# Mutating a minibinder against the acetyltransferase YhhY

The target is YhhY, a GNAT family acetyltransferase from Geomicrobium.

Target sequence: MAAILEHQSKAKNQKPILIQTATVEYAEQITDFLRGIFKEAPYLLTAEDEFTNSYTDQERFLDRLYNQKNALALVAIHNDRVIGFLDFHGGNNKRNQHDGTLGMSVHKDWRNQGVGDELLKMLKQWAAKHLTIEKISLEVFSRNIGAIHLYIKHGFNQEGRKVNAIKMPDGSYSDLIIMGYATVK

Starting binder sequence: SRLRALLRSLSPELRKAFLEIARESYGEDSDTFGQIDAFFNGEADELDFSDEEEEQYIKFYEFLKDEANR

Predicted starting complex, target first:
């Protein structure tokens, strides 16, 4: 089942946060949240005008993840508002279904408050109990030093680098850092 | 310790960067930040971290050093 038991926690600013499975009831909030993220975030591949998901598109996406045994989607919530989103997509083939790709975003006003730590902790706990998943993988912009530190803190290792994989709006380049975490059963 | 030697080798600019990430990640009141801050400003000569913590901090040091050379 692509779900977790909900988790209450507190951010560093002492404000309560709730981590839950991102079911289809969150589709509209997640859509609006992601639009805000792509408008301002310097270290994401998708530009604002490239994010074209309708609310219905987002519902289908969440429904697909919920029904995929080696996938998971999570929301972080404060005062009934989505302030963070994590998605994890396990491989579709026999040879890679043990490994999944992580994507994560946190609202700009909630960064460095422990929200990413709580989302990762819940993903790692789910993966530790999972019968198939043995590895969590990701790619991160080399310039996103904070995210790289966060992943190292959570036991991720650098596994490679894609040189000049990203052309920034100003014409300069960024590398993509490939990182992985082996689950602990 | 290996971490102790590596942290002493950091340039002033990289020490500042390392310390800022520690502040943001662990908080100014954390044991981790306090130990690193005291070590960099000469108030302590020892670091008292678990093997797991040292491994994490060494990996981050290596990443920062590699990025600084690019």
């Amino acid at each position: 089942m692509a779900a977790i038991l909900e988790h209450q926690s507190k951010a560093k600013n002492q404000k309560p946060i709730l981590i839950q499975t991102a079911t289809v009831e969150y589709a509209e909030q997640i859509t609006d949240f992601l639009r805000g993220i792509f408008k301002e975030a310097p270290y994401l591949l998708t530009a604002e005008d490239e994010f074209t998901n309708s609310y219905t598109d987002q519902e289908r996406f969440l429904d697909r993840l919920y029904n995929q045994k080696n996938a998971l989607a999570l929301v972080a919530i404060h005062n009934d508002r989505v302030i963070g989103f994590l998605d994890f997509h396990g491989g579709n083939n026999k040879r890679n279904q043990h490994d999944g790709t992580l994507g994560m975003s946190v609202h700009k006003d909630w960064r460095n408050q422990g929200v990413g730590d709580e989302l990762l902790k819940m993903l790692k706990q789910w993966a530790a109990k999972h019968l198939t998943i043995e590895k969590i993988s990701l790619e991160v912009f080399s310039r996103n030093i904070g995210a790289i530190h966060l992943y190292i803190k959570h036991g991720f290792n650098q596994e490679g680098r894609k040189v000049n994989a990203i052309k920034m709006p100003d014409g300069s380049y960024s590398d993509l850092i490939i990182m992985g975490y082996a689950t602990v059963k | 310790s290996r971490l102790r030697a590596l942290l002493r080798s950091l340039s002033p600019e990289l020490r500042k960067a390392f310390l800022e990430i520690a502040r943001e990640s662990y908080g100014e009141d954390s044991d981790t930040f306090g130990q690193i801050d005291a070590f960099f400003n000469g108030e302590a000569d020892e670091l008292d971290f678990s093997d797991e913590e040292e491994e994490q901090y060494i990996k981050f040091y290596e990443f920062l050093k590699d990025e600084a050379n690019r």

Every structure and binding effect here is predicted by computation, and none has been measured.

## Mutant 1

Would you rate E24A+F63W+D66S as positive, negative or null for affinity? Negative, the prediction says, so the starting design remains our baseline. There, binder Glu24 contacts target Lys12 and Asn112, binder Phe63 rests against target Ile145, Ile148 and Ile177, and binder Asp66 forms a salt bridge with target Arg161. The mutant cannot be placed reliably on the target. Serine lacks the bridging charge, and tryptophan may crowd the isoleucines.

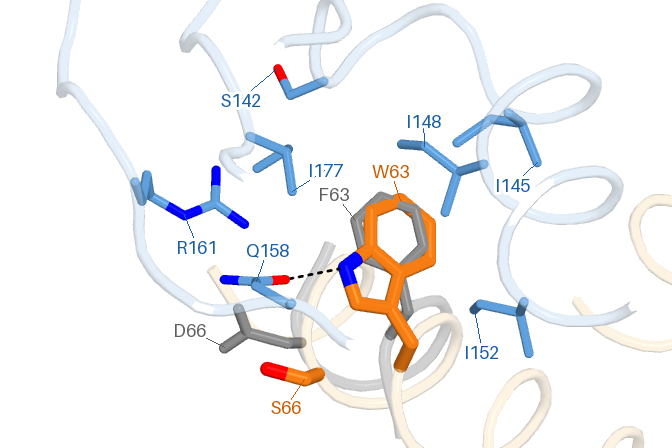
F63W and D66S near target Ile145, Ile148 and Arg161, with old side chains gray, new ones orange and target residues blue. Each close-up shows one of several predicted models, with close polar atoms joined by dashes; the text counts only contacts that most of the models share.

## Mutant 2

Is E24V+D66F+R70L better, worse or the same as the baseline? Worse, by prediction, with no trustworthy binding position. Removing binder Arg70 should ease repulsion from target Arg161, but those side chains also pack together, and binder Asp66 gives up its charge. Hydrophobic replacements may suit these polar contacts poorly.

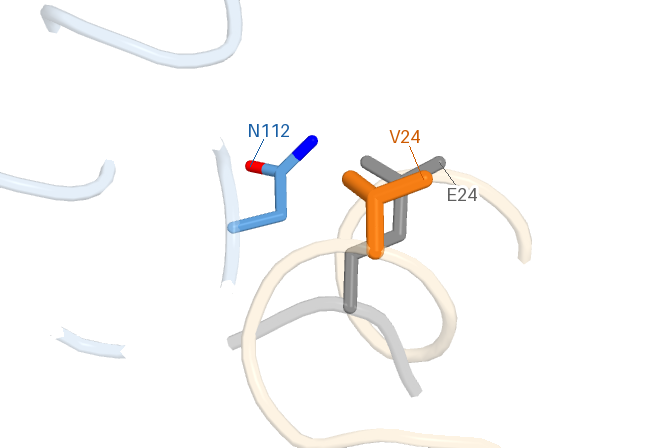
E24V beside target Asn112.

## Mutant 3

Suppose we introduce F60R+F63E+E67A: what happens to binding? Predicted binding falls sharply, and no convincing complex emerges. In the baseline, binder Phe60 lies against target Ile145, His149 and Ile152, one helical turn from binder Phe63. Burying charges on this largely nonpolar surface is probably costly, and alanine cannot keep binder Glu67's salt bridge to target Arg161.

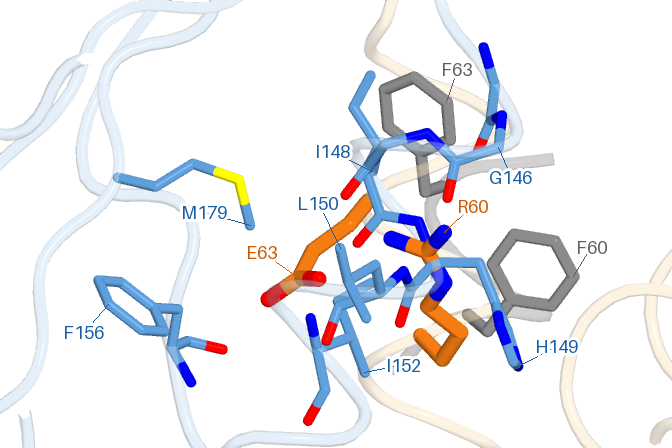
F63E and F60R, overlaid on the baseline pose, near target Ile145, Ile148, His149 and Ile152.

## Mutant 4

Is binding lower or higher after Y26H+L64Y+E67I? Much lower, as computed. Binder Tyr26 normally leans on target His149 and Lys153, and binder Leu64 on target Ile145. A smaller ring at 26, extra bulk at 64 and the lost charge at 67 could each contribute, but the mutant's placement is too uncertain to tell.

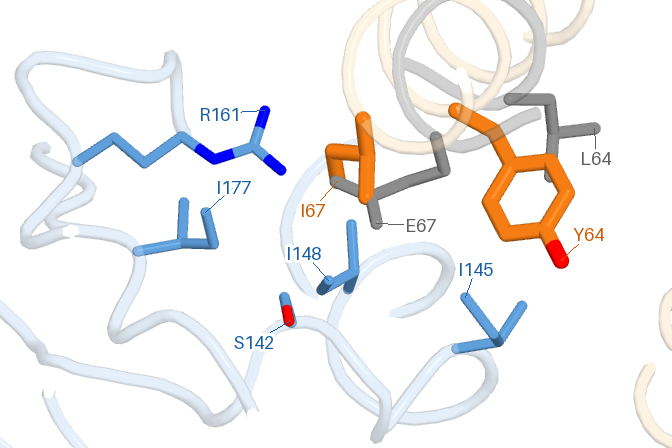
E67I and L64Y near target Ser142, Ile145 and Arg161.

## Mutant 5

Could you order E24N+K59Y+F60H+E67H without worrying about losing binding? No, expect a large drop, with no dependable binding geometry. Binder Lys59 lies along target Ile152 and hydrogen-bonds to target Asn157, a double role that tyrosine may not fill. Histidine keeps a ring at binder position 60, but a smaller, more polar one.

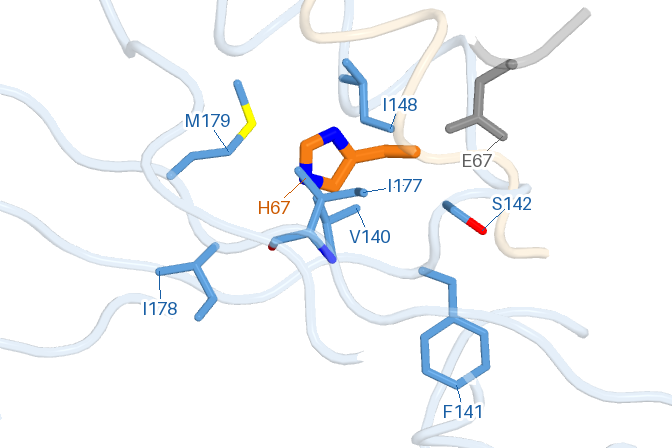
E67H, overlaid on the baseline pose, near target Ser142, Ile148 and Ile177.

## Mutant 6

Is Y26Q+F60E+R70L favourable or unfavourable for binding? Strongly unfavourable in the prediction, which finds no reliable fit. The binder loses Tyr26 and Phe60, the aromatic rings that meet target His149. Glutamate at 60 would probably also have to shed water to sit beside the target's isoleucines.

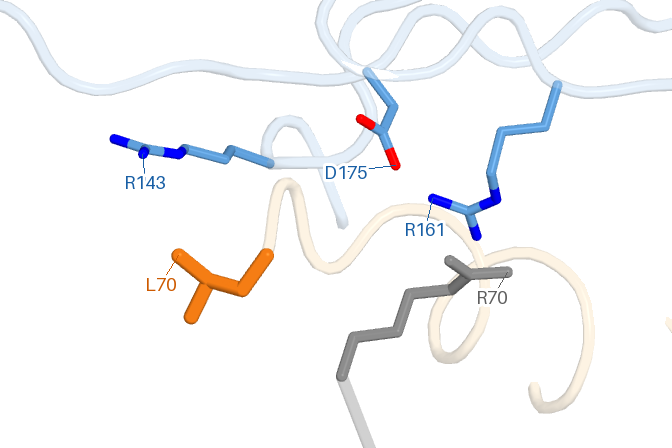
R70L, overlaid on the baseline pose, near target Arg143, Arg161 and Asp175.

## Mutant 7

How would you rate K59N+F60L for affinity: positive, negative or null? Strongly negative, as modelled, and the binding position becomes uncertain. Leucine is still hydrophobic, so binder position 60 may need the breadth of a ring. However, the shorter binder Asn59 might also fail to reach target Asn157, and we cannot separate the two effects.

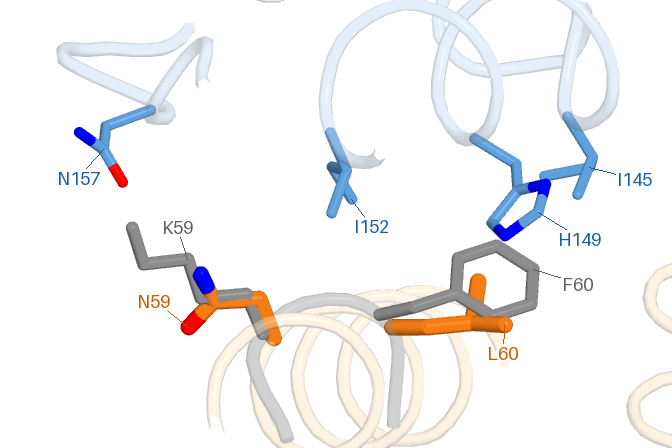
F60L and K59N near target Ile145, His149, Ile152 and Asn157.

## Mutant 8

Does K65E+E67Q bind better, worse or the same as the baseline? Better, by prediction, and it becomes the new baseline. Binder Gln67 trades the salt bridge with target Arg161 for a hydrogen bond and also touches target Ser142. Binder position 65 has no steady target contact before or after. The gain could come from the glutamine's fit or indirectly from the charge reversal at 65.

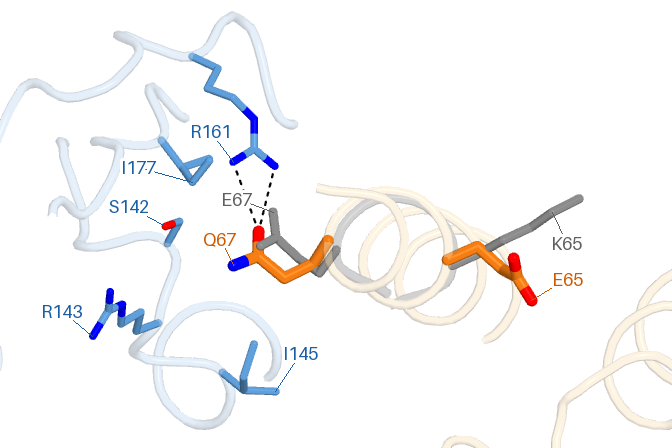
E67Q and K65E, shown with target Ser142 and Arg161.

## Mutant 9

What happens to binding if we now introduce Q56N+Y57V+Q67E? Predicted binding increases, and all three mutations carry forward. Binder Glu67 regains its salt bridge with target Arg161. Binder Gln56 touches target Lys153 and hydrogen-bonds to its backbone, whereas Asn56 settles against target Ile152. Binder position 57 makes no lasting contact either way.

Elsewhere, binder Ser25 now packs against target His149, binder Ile21 leaves target Ile145 and His149, and binder Glu24 loses its backbone hydrogen bond to target Lys12. This mixed exchange does not readily explain the gain.

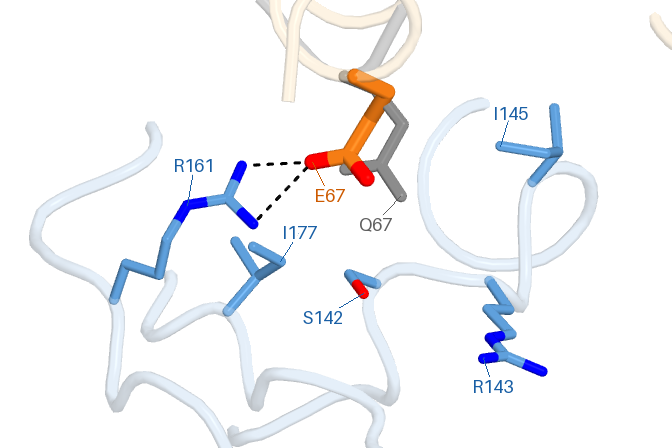
Q67E near target Ser142 and Arg161.

## Mutant 10

After L47F+Y61F+E62R, is binding lower or higher? Higher, as computed, making this the baseline. Binder position 47 lies in a loop, and 61 and 62 in the fourth helix. None holds a target contact before or after, so contacts offer no explanation. An effect on the binder's own fold is possible.

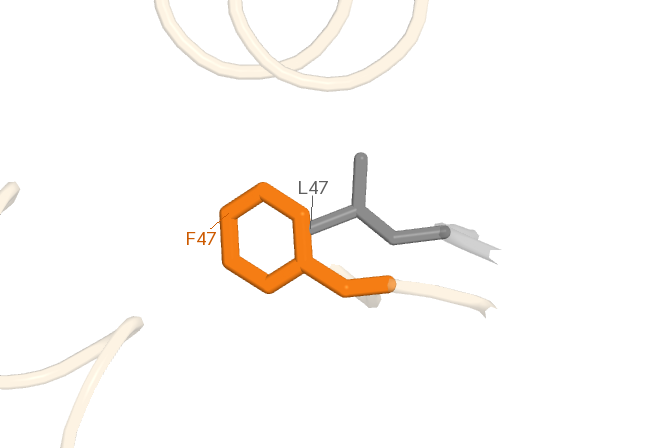
L47F, with no target residue close enough to draw.

## Mutant 11

Can we order N56Q+E65K without fear of losing binding? Yes, predicted binding holds about steady, and the baseline stays as it is. Binder Gln56 keeps the contact with target Ile152 and recovers its packing and backbone hydrogen bond with target Lys153, while binder position 65 remains off the interface. An added hydrogen bond need not improve a design, although the two mutations could be offsetting each other.

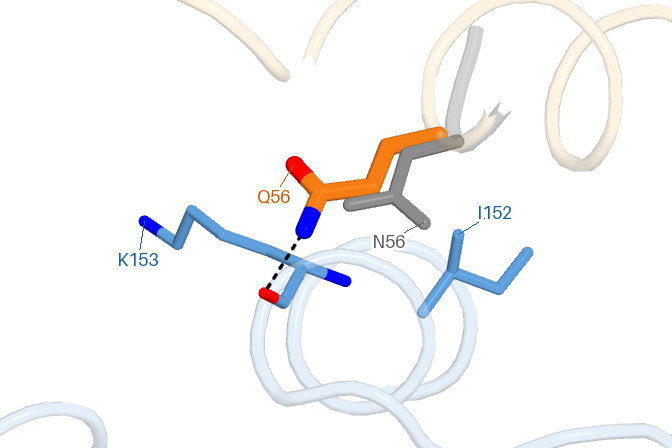
N56Q beside target Ile152 and Lys153.

## Mutant 12

Would you call S25R+Y26N+F63Q favourable or unfavourable? Very unfavourable for predicted binding, with no credible complex. In the baseline, binder Ser25 and Tyr26 sit against target His149, and binder Phe63 against target Ile148 and Ile177. Polar amides probably cover these surfaces less well than rings do, and arginine may be too large at 25.

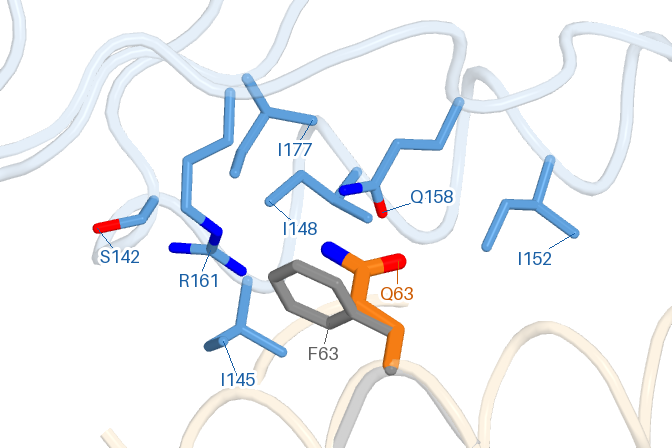
F63Q, overlaid on the baseline pose, near target Ile145, Ile148 and Ile177.

## Mutant 13

Is L10F+A17R+S25P+D45E positive, negative or null for affinity? Positive, according to the prediction, and all four mutations join the baseline. Binder Pro25 touches target His149 as serine does, while binder positions 10, 17 and 45 still lack steady target contacts. Binder Ile21 returns to target Ile145, and binder Glu24 gains a hydrogen bond to target Asn112. Proline restricts the backbone and may hold this loop in a useful shape, though the other mutations could share the credit.

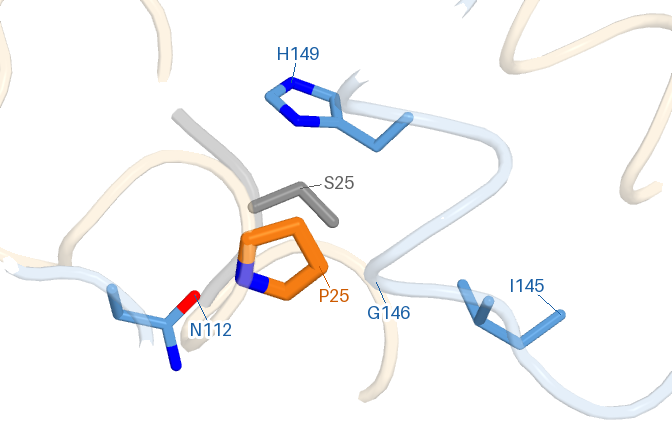
S25P near target Asn112, Ile145 and His149.

## Mutant 14

Is E24D+Y26A+K59E+F60Q better, worse or the same for binding? Far worse, as modelled, and its position on the target is unresolved. The shorter binder Asp24 may miss target Asn112, and binder position 59 reverses its charge. Losing the binder's rings at 26 and 60 probably also strips away packing around target His149.

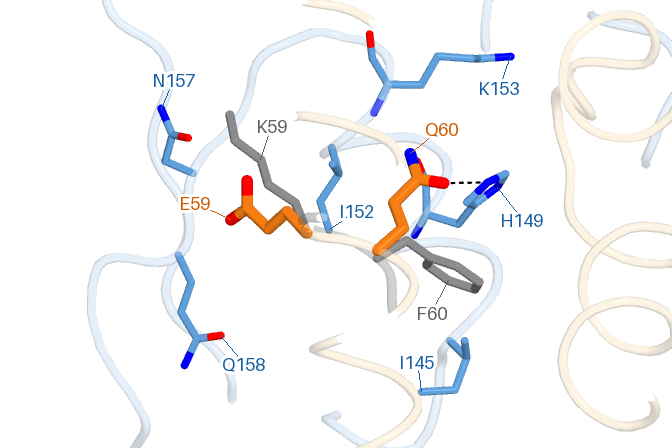
F60Q and K59E near target His149, Ile152 and Asn157.

## Mutant 15

If we introduce K59V+F60T+E67Y+R70E, what does binding do? It is predicted to decrease greatly, leaving no well-defined complex. Valine and threonine are short, branch near the backbone and tend to suit helices poorly, so they may fail to cover target Ile152. Binder Glu70 could attract target Arg161, but any such benefit is outweighed in a mutant that also loses the Glu67 salt bridge.

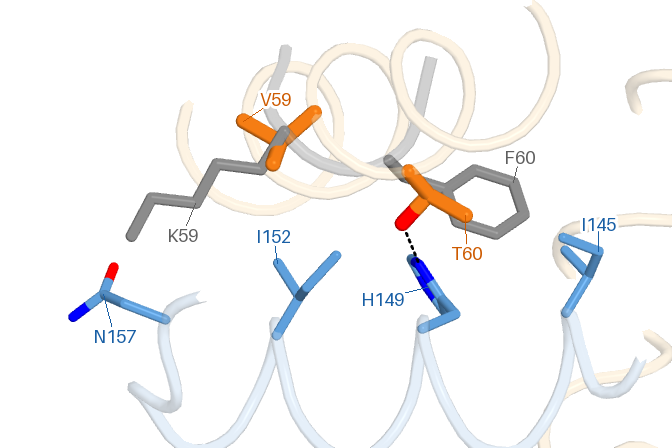
F60T and K59V near target Ile145, His149, Ile152 and Asn157.

## Mutant 16

Does E24I+F60H+F63M+R70Q leave binding lower or higher? Far lower, by prediction, without a reliable placement. Binder Phe63 meets target Ser142, Ile148 and Ile177 in the baseline. Flexible methionine there and polar histidine at 60 may reproduce the paired phenylalanines poorly, while the side chain of binder Ile24 cannot hydrogen-bond to target Asn112.

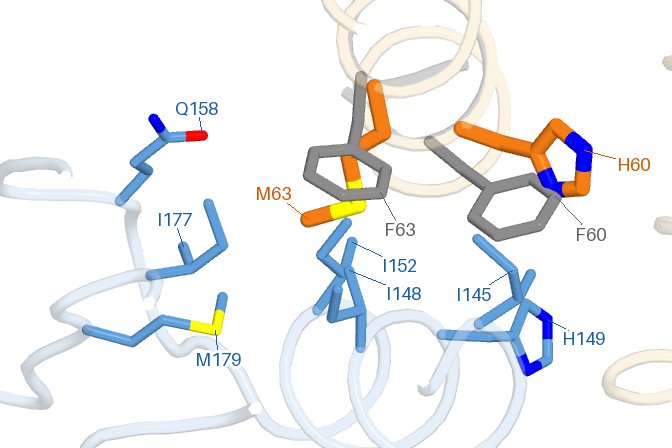
F63M and F60H, overlaid on the baseline pose, near target Ile145, Ile148, His149 and Ile177.

## Mutant 17

Could you order N56F+F60Q+R70D and count on keeping binding? No, predicted binding drops steeply, and the arrangement of the complex is doubtful. A new ring at binder position 56, near target Ile152, and an acid at 70, near target Arg161, both sound chemically reasonable. Losing binder Phe60 may outweigh them, or they may do harm themselves.

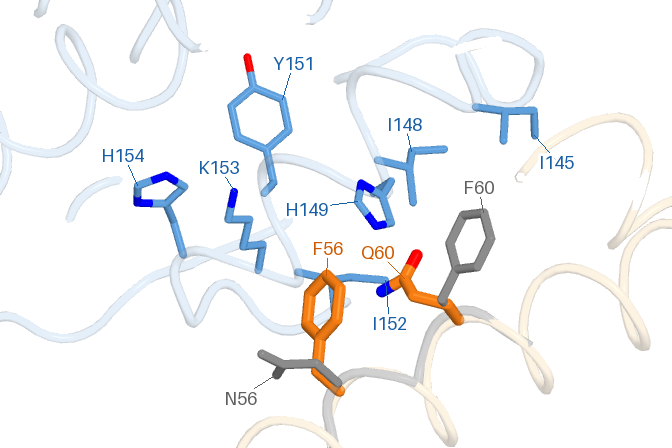
F60Q and N56F, overlaid on the baseline pose, near target His149, Ile152 and Lys153.

## The final design and what the target wants

The best design is mutant 13, predicted to bind far better than the start. It carries L10F+A17R+S25P+D45E+L47F+Q56N+Y57V+Y61F+E62R+K65E, and its interface is modelled with confidence.

Final binder sequence: SRLRALLRSFSPELRKRFLEIAREPYGEDSDTFGQIDAFFNGEAEEFDFSDEEEENVIKFFRFLEDEANR

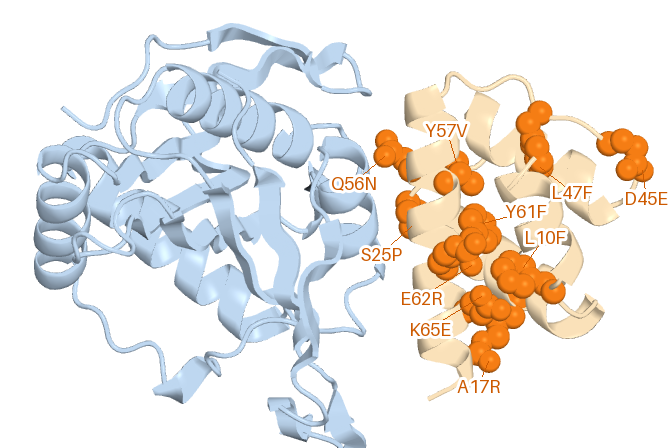
The whole final complex, with the target pale blue, the binder pale orange and side chains that differ from the start as orange spheres.

The predictions favor a binder helix that lays Phe60, Phe63 and Leu64 across the target's patch of Ile145, Ile148, His149, Ile152 and Ile177. Every mutant replacing binder Phe60 or Tyr26 fares far worse, although each carries other mutations too.

Around that core, they favor a compact residue such as binder Pro25, with aromatic Tyr26, against target His149. Binder Ile21 adds hydrophobic contact with target Ile145. Polar partners line the rim: binder Glu24 for target Asn112, binder Lys59 for target Asn157, and glutamate or glutamine at binder position 67 for target Arg161. Either asparagine or glutamine appears acceptable at binder position 56.

They argue against putting charged, polar or smaller side chains in place of the central rings, and against replacing several polar rim residues with hydrophobic ones. Every predicted gain keeps the aromatic core intact and changes only the rim or positions outside the interface.